The target is an HTH hxlR-type domain-containing protein.

Target sequence: MGLPLRKNKAAPPPTCQVTDALGFLRGAWALNVVWQLRDQARRFGELRHDLPRISARVLSLRLHELESRGLVVRRALDSSPPSAEYALTALGRELLPAIDILASVGQKLIAAWEDPPPSA

Starting nanobody sequence: EVQVVESGGGLVQPGGSLRLSCAASGFNVDRGLDVIAWYRQAPGNQHERVAIIFSHGDTEYPDSVKGRFTISRDNAKNTGYLQMNSLKSEDTAVYYCARKVLELDDFTKKTYWGQGTQVTVSS

Computed backbone of the complex, before any changes:
Amino acid sequence: MGLPLRKNKAAPPPTCQVTDALGFLRGAWALNVVWQLRDQARRFGELRHDLPRISARVLSLRLHELESRGLVVRRALDSSPPSAEYALTALGRELLPAIDILASVGQKLIAAWEDPPPSA
Amino acid sequence: EVQVVESGGGLVQPGGSLRLSCAASGFNVDRGLDVIAWYRQAPGNQHERVAIIFSHGDTEYPDSVKGRFTISRDNAKNTGYLQMNSLKSEDTAVYYCARKVLELDDFTKKTYWGQGTQVTVSS
């Protein structure tokens, strides 16, 4: 879905539809959270354990954004005490191959970078 | 605090085997998104990468160790392994584990090094 040519002849360059749809990627930790949900649903505390550098505030914001975009769902658990878990939706799971490709390319880039070990 | 700890080094006869371990602690590296590499350095030599394993399981080895060394990983234990078979005196070196992490937020690289473990192949 591109911009109509006739509407915007003199306008600033249009935003890319892909860039707009993927705006959630600009949030810190967004792809990391998706990746940590790849195998099973996780509780908030489990995600913090998996991503120890994320603050509780940032994780909450990322989960809310992913939920609002239909990529993650929050499920109340029937437990004592009450708790909740987060899972990828079917659409959220479609991101996993893309993350895998990006990680593969990135890892090949860092594999080519040589740095010395610390002095013995 | 982030720590990478090698273990499993020691003295072994030519033709023998050793298995090195590379355990990480103090951080939960994004599961399956890190690269584990082993390097070695003998006195008077430049360091050499002897094995690398990517998060998806692909591996690479230089000709000097290909067929004798096998790198593997156990992501549940956050640990990498280097199986070294048919060891030769030329394999004598300090072996270092590196955990190379790609940050998905900004795509920067971070490398966490162990302190090294001595491998000595001698009669």
């Amino acid at each position: 879905m591109g911009l109509p040519l006739r509407k915007n002849k003199a306008a600033p360059p249009p935003t890319c539809q892909v860039t707009d749809a993927l705006g959630f990627l600009r949030g810190a930790w967004a792809l990391n959270v998706v990746w940590q949900l790849r195998d099973q649903a996780r509780r908030f505390g489990e995600l913090r354990h998996d991503l120890p550098r994320i603050s509780a505030r940032v994780l909450s914001l990322r989960l809310h954004e992913l939920e609002s975009r239909g990529l993650v769902v929050r499920r109340a658990l029937d437990s004592s005490p009450p708790s909740a878990e987060y899972a990828l939706t079917a659409l959220g799971r479609e991101l996993l191959p893309a993350i895998d490709i990006l990680a593969s390319v990135g890892q090949k880039l860092i594999a080519a970078w040589e740095d010395p070990p610390p002095s013995a | 605090e982030v720590q990478v700890v090698e273990s499993g080094g020691g003295l072994v006869q030519p033709g023998g085997s050793l298995r090195l371990s590379c355990a990480a602690s103090g951080f939960n590296v994004d599961r399956g998104l890190d690269v584990i590499a082993w390097y070695r350095q003998a006195p008077g030599n430049q360091h050499e990468r002897v094995a690398i394993i990517f998060s998806h399981g692909d591996t690479e080895y230089p000709d000097s160790v290909k067929g004798r060394f096998t790198i593997s990983r156990d992501n549940a234990k956050n640990t990498g392994y280097l199986q070294m078979n048919s060891l030769k005196s030329e394999d004598t070196a300090v072996y270092y584990c590196a955990r190379k992490v790609l940050e998905l937020d900004d795509f920067t690289k971070k490398t966490y090094w162990g302190q090294g473990t001595q491998v000595t192949v001698s009669s």

Every structure here, and every verdict on whether binding rises, falls or holds steady, is computed rather than measured.

## Round 1: binder position 30

Glutamine in place of Asp30, in the binder's CDR1, ranks about the same as the starting design, which remains the parent. The substitution removes a negative charge, but neither version can be placed reliably on the target, so there are no contacts to interpret.

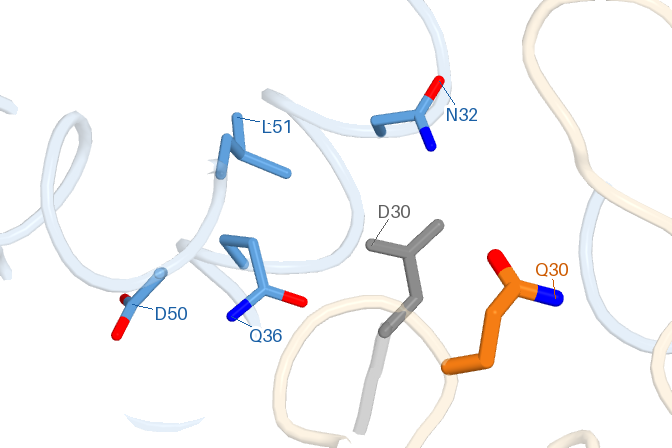
Binder Asp30 (gray) and its glutamine replacement (orange), with target Asn32, Gln36, Asp50 and Leu51 (blue). In every panel, a dashed line is a polar contact in that particular model; the text follows the consensus of the predictions, so the two can differ.

## Round 2: binder positions 33 and 105

Tryptophan in place of Leu33 in CDR1, with phenylalanine in place of Asp105 in CDR3, is predicted to improve binding. A credible pose now emerges: Trp33 lies against target Trp35, Ile99 and Ala103, and Phe105 meets target Leu31. The rings probably supply the nonpolar bulk that this helical surface needs, though their contributions cannot be separated. Both are carried forward.

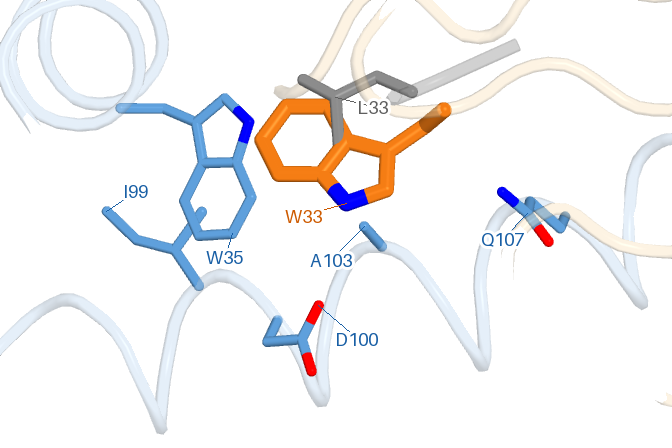
Tryptophan in place of binder Leu33, with target Trp35, Ile99 and Ala103.

## Round 3: binder positions 34, 35 and 102

CDR1 takes glutamate in place of Asp34 and histidine in place of Val35, while CDR3 takes phenylalanine in place of Leu102. The design ranks better and becomes the parent.

Glu34 only grazes target Gln107, as the aspartate does, and position 35 shifts from target Gln107 to Ala111. Phe102 keeps the leucine's contacts with target Ala103, Gly106 and Ile110 and adds Gln107. Alanine and glycine leave a shallow stretch of helix that plausibly suits a flat ring. Elsewhere, binder His56 gains a hydrogen bond to target Gln107, and binder Lys100 trades a hydrogen bond to the target's Trp113 backbone for contact with Ile110.

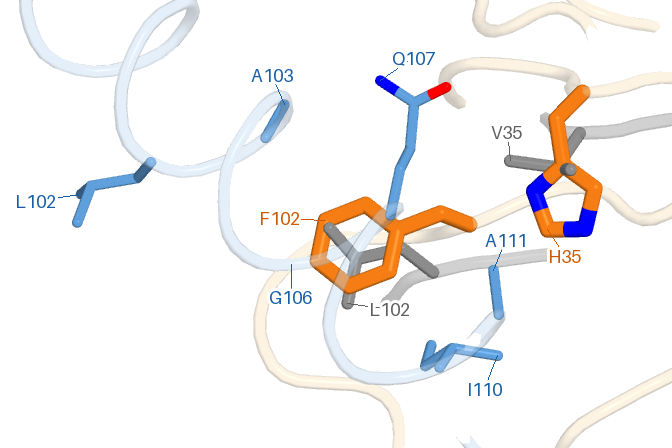
Phenylalanine in place of binder Leu102 and histidine in place of Val35, with target Gly106, Gln107, Ile110 and Ala111.

## Round 4: binder positions 106 and 109

With tyrosines in place of Asp106 and Lys109 in CDR3, the nanobody is expected to be a weaker binder, and the parent stays. Tyr106 reaches target Trp29 but gives up the aspartate's salt bridge to Arg53. Tyr109 meets target Ile110 and Trp113, whereas the lysine has no steady partner. Meanwhile, binder His56 loses its hydrogen bonds to the target's Asp100 and Gln107 side chains. The polar losses may outweigh the added packing.

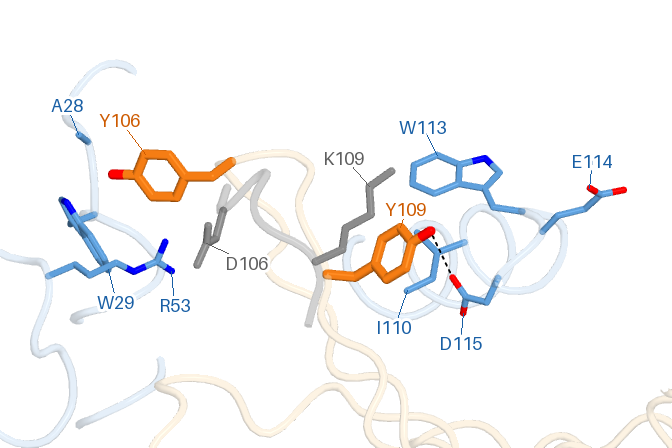
Tyrosines in place of binder Asp106 and Lys109, with target Trp29, Arg53, Ile110 and Trp113.

## Round 5: binder positions 33 and 102

Valine in place of Trp33 in CDR1 and glutamine in place of Phe102 in CDR3 rank far worse and are discarded. The pose becomes uncertain. In the parent, Trp33 spans target Trp35, Ile99, Ala103 and Gln107 and hydrogen bonds to Asp100. Valine has neither that reach nor a side-chain donor, and glutamine seems a poor cover for target Gly106 and Ile110. Either substitution could be responsible.

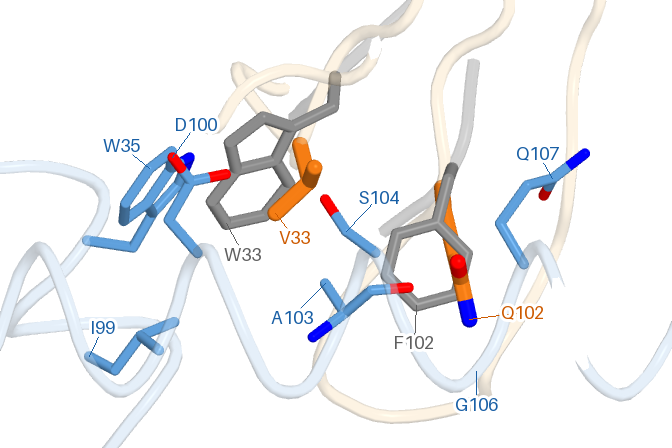
Valine in place of binder Trp33 and glutamine in place of Phe102, with target Trp35, Asp100, Ala103 and Gly106.

## Round 6: binder positions 34, 58 and 100

Tyrosines in place of Glu34 in CDR1 and Asp58 in CDR2, plus glutamine in place of Lys100 in CDR3, are predicted to be very harmful. None is kept. In the parent, Glu34 brushes target Gln107, Asp58 forms a salt bridge with target Lys108, and Lys100 rests on target Ile110. Losing the charge pair is a reasonable suspect, but the variant yields no dependable pose in which to check.

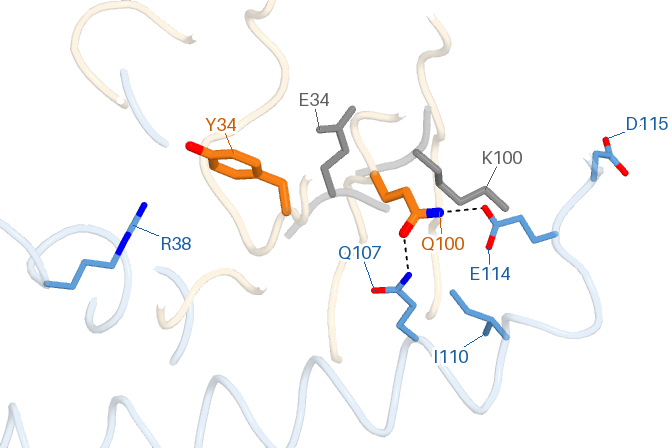
Glutamine in place of binder Lys100 and tyrosine in place of Glu34, with target Gln107, Ile110 and Glu114.

## Round 7: binder positions 104 and 106

Phenylalanine in place of Leu104 and tyrosine in place of Asp106, both in CDR3, give a design far inferior by the score, so the parent stands. There, Leu104 touches target Leu31 and hydrogen bonds through its backbone to target Asn32, while Asp106 pairs with target Arg53. The variant has no convincing placement. Perhaps the loop cannot seat both rings in this parent.

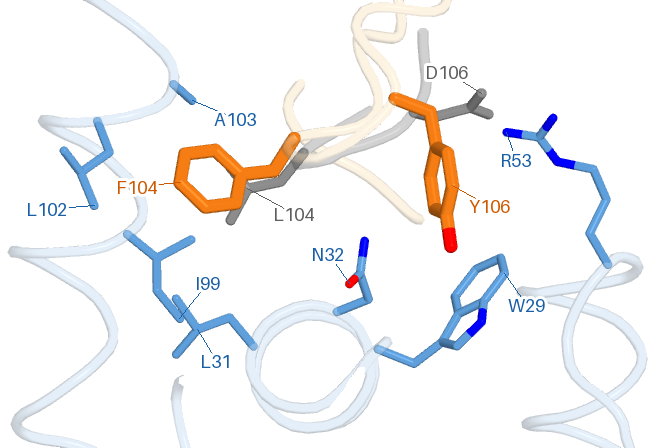
Phenylalanine in place of binder Leu104 and tyrosine in place of Asp106, with target Leu31, Asn32 and Arg53.

## Round 8: binder positions 33 and 56

Phenylalanine in place of Trp33 in CDR1 and asparagine in place of His56 in CDR2 are predicted to impair binding severely. Both are dropped, and the pose is again unresolved. The parent's Trp33 and His56 each hydrogen bond to target Asp100, and His56 also bonds to target Gln107. Phenylalanine lacks the indole NH and asparagine is shorter than histidine, so the pair probably dismantles this polar network.

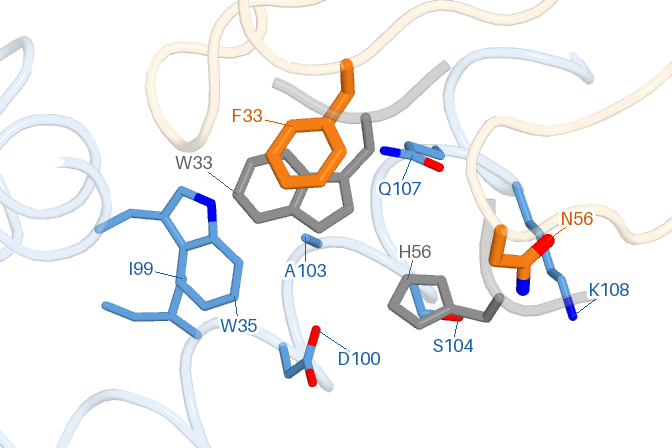
Phenylalanine in place of binder Trp33 and asparagine in place of His56, with target Trp35, Asp100 and Gln107.

## Round 9: binder positions 54 and 102

Tyrosine in place of Phe54 in CDR2, with leucine in place of Phe102 in CDR3, ranks worse, leaving the parent unchanged. Tyr54 holds target Gln107 and Lys108 but loses Ala111, and Leu102 no longer reaches target Ala103. Binder His56 also loses its bond to target Gln107. Both phenylalanines appear to fit more closely over the helix's alanines, though neither is tested alone.

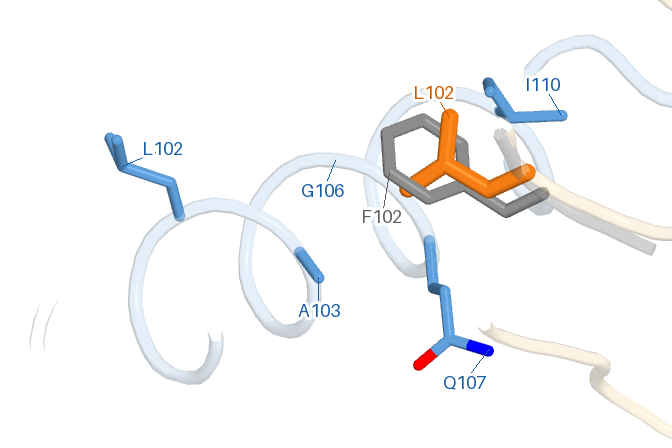
Leucine in place of binder Phe102, with target Ala103, Gly106, Gln107 and Ile110.

## Round 10: binder positions 32, 100 and 106

CDR1 takes proline in place of Gly32, and CDR3 takes threonine in place of Lys100 and tyrosine in place of Asp106. The result is expected to be a stronger binder and is the new parent.

Pro32 leans on target Trp35, where glycine makes no lasting contact, and may also stiffen the loop. Thr100 largely withdraws from target Ile110. Tyr106 exchanges the salt bridge for packing against target Trp29 and Arg53. Binder Asp30 gains a salt bridge to target Arg38, and binder Leu104 moves from target Leu31 and Asn32 to Leu102. Since Tyr106 also appears in the setbacks of rounds 4 and 7, either its value depends on context or its companions supply the gain.

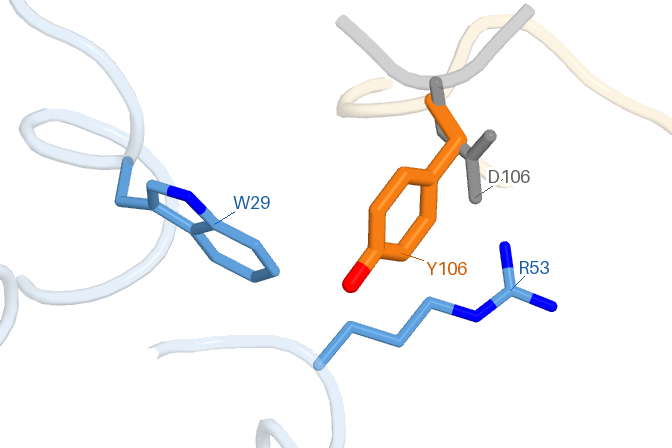
Tyrosine in place of binder Asp106, with target Trp29 and Arg53.

## Round 11: binder positions 55 and 105

Threonine in place of Ser55 in CDR2 and histidine in place of Phe105 in CDR3 are predicted to be harmful and are not retained. Thr55 keeps the side-chain hydrogen bond to target Gln107 but loses the backbone one. His105 leaves the phenylalanine's site among target Leu31, Asn32, Trp35 and Ile99 for Ala28 and Trp29, bonding to the latter's backbone. That mostly hydrophobic site probably suits a polar ring less well.

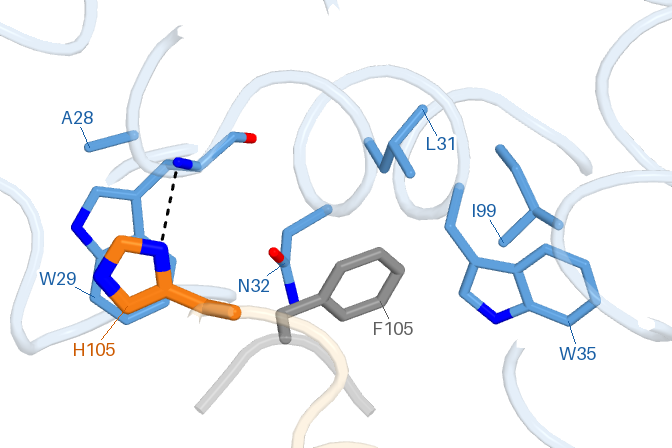
Histidine in place of binder Phe105, with target Trp29, Leu31, Trp35 and Ile99.

## Round 12: binder positions 58, 102 and 107

Serine in place of Asp58 in CDR2 joins isoleucine in place of Phe102 and alanine in place of Phe107 in CDR3. The combination ranks far worse and is set aside. Ser58 cannot form the salt bridge to target Lys108, Ile102 uncovers target Ala103 and Gly106, and Ala107 gives up target Gly106, Leu109 and Ile110. Each side chain shrinks, and the losses along one helix probably add up.

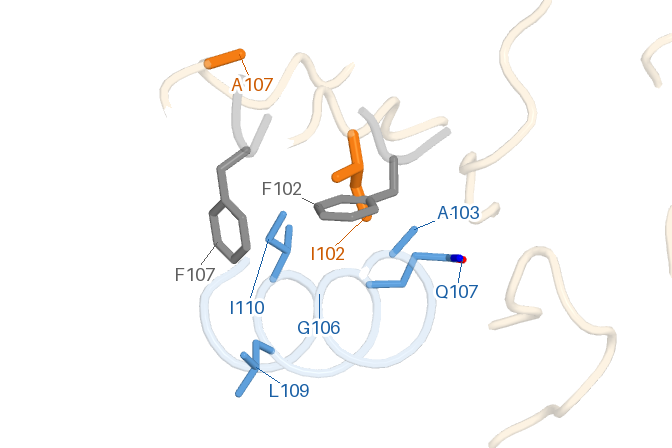
Isoleucine in place of binder Phe102 and alanine in place of Phe107, with target Ala103, Gly106, Leu109 and Ile110.

## Round 13: binder positions 102, 105 and 106

With leucine in place of Phe102, isoleucine in place of Phe105 and lysine in place of Tyr106, all in CDR3, a much weaker binder is expected. The parent is kept. Leu102 loses target Gly106 and Ile110, while Ile105 leaves the hydrophobic site and merely skims residues such as target Gln36 and Leu51. Lys106 finds no stable partner, possibly because target Arg53 repels it.

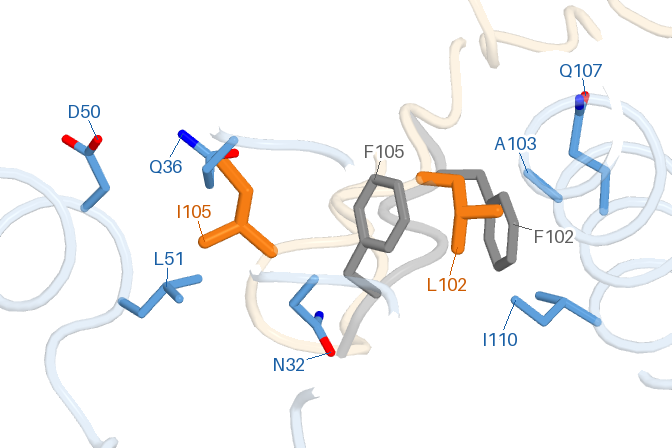
Isoleucine in place of binder Phe105 and leucine in place of Phe102, with the parent overlaid on the new pose beside target Asn32, Leu51, Ala103 and Gln107.

## Round 14: binder position 35

Glutamine in place of His35 in CDR1 is predicted to impair binding sharply, so histidine stays. In the current parent, His35 rests on target Ile110, whereas glutamine only brushes target Gln107 and Ala111. The effect spreads to CDR3: binder Leu104 loses target Leu102, and binder Phe105 loses target Asn32 and Trp35. This lone substitution suggests that the histidine ring helps position the neighboring loop.

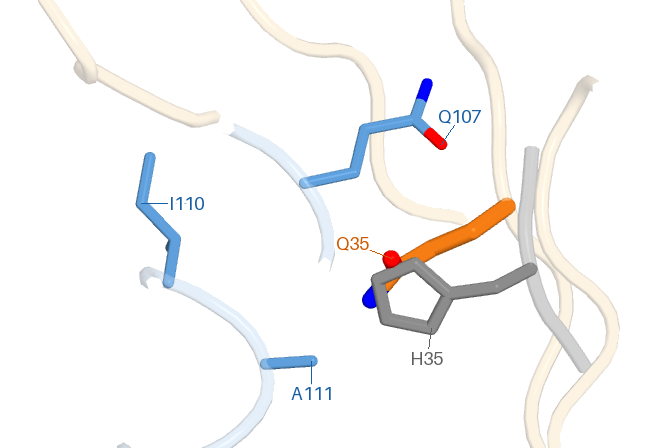
Glutamine in place of binder His35, with target Gln107, Ile110 and Ala111.

## Round 15: binder position 104

Phenylalanine in place of Leu104 in CDR3 is superior by the score and is adopted. The ring keeps target Leu102 and Ala103 and extends to Ile99, probably filling the hydrophobic patch more fully. Binder His35 and framework Tyr39 gain hydrogen bonds to target Glu114, although binder Phe107 releases target Gly106 and Leu109.

Phe104 and Tyr106 are the very pair that ranks far worse in round 7. The two designs differ only at binder positions 32 and 100, so Pro32, Thr100 or both apparently allow the rings to fit.

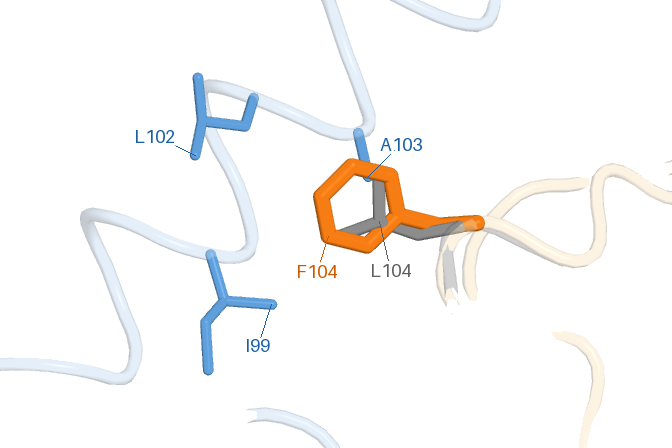
Phenylalanine in place of binder Leu104, with target Ile99, Leu102 and Ala103.

## What the target wants

The round 15 design is the best overall. It ranks far better than the start, with a moderately confident predicted interface.

Final sequence: EVQVVESGGGLVQPGGSLRLSCAASGFNVDRPWEHIAWYRQAPGNQHERVAIIFSHGDTEYPDSVKGRFTISRDNAKNTGYLQMNSLKSEDTAVYYCARTVFEFFYFTKKTYWGQGTQVTVSS

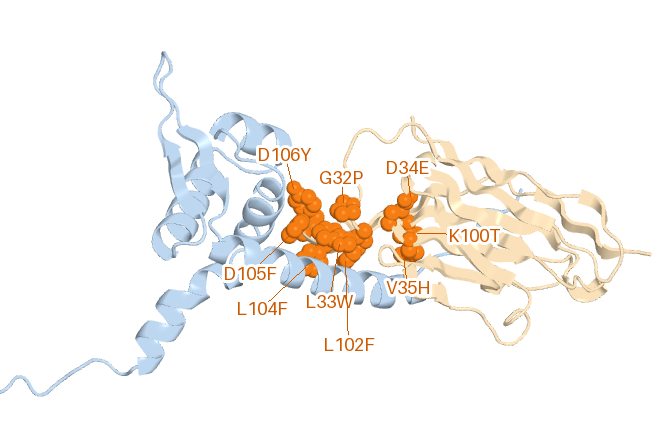
The final complex, with the target pale blue, the binder pale orange and side chains that differ from the start as orange spheres.

The predictions favor aromatic side chains across the target's helices. Binder Trp33, Phe104 and Phe105 cover the patch formed by target Leu31, Trp35, Ile99 and Ala103, with binder Pro32 alongside. Binder Phe102 lies over target Gly106 and Ile110, Phe54 reaches target Ala111, and Tyr106 meets target Trp29 and Arg53. Only the preferences for binder His35 and Phe104 are isolated by single substitutions; the rest are inferred from combinations.

The modelled interface also favors matched polar partners: binder Trp33 and His56 for target Asp100, Ser55 for target Gln107, Asp58 for target Lys108, and His35 for target Glu114. The binder's framework contributes untested contacts, with Arg49 pairing with target Glu114, and His47, Tyr96 and Trp113 gathering around target Pro117.

The predictions argue against smaller or more polar side chains at binder positions 33, 102 and 105, against removing the charge at 58, and against glutamine at 35. Extra rings are favored only where the surrounding loops can seat them.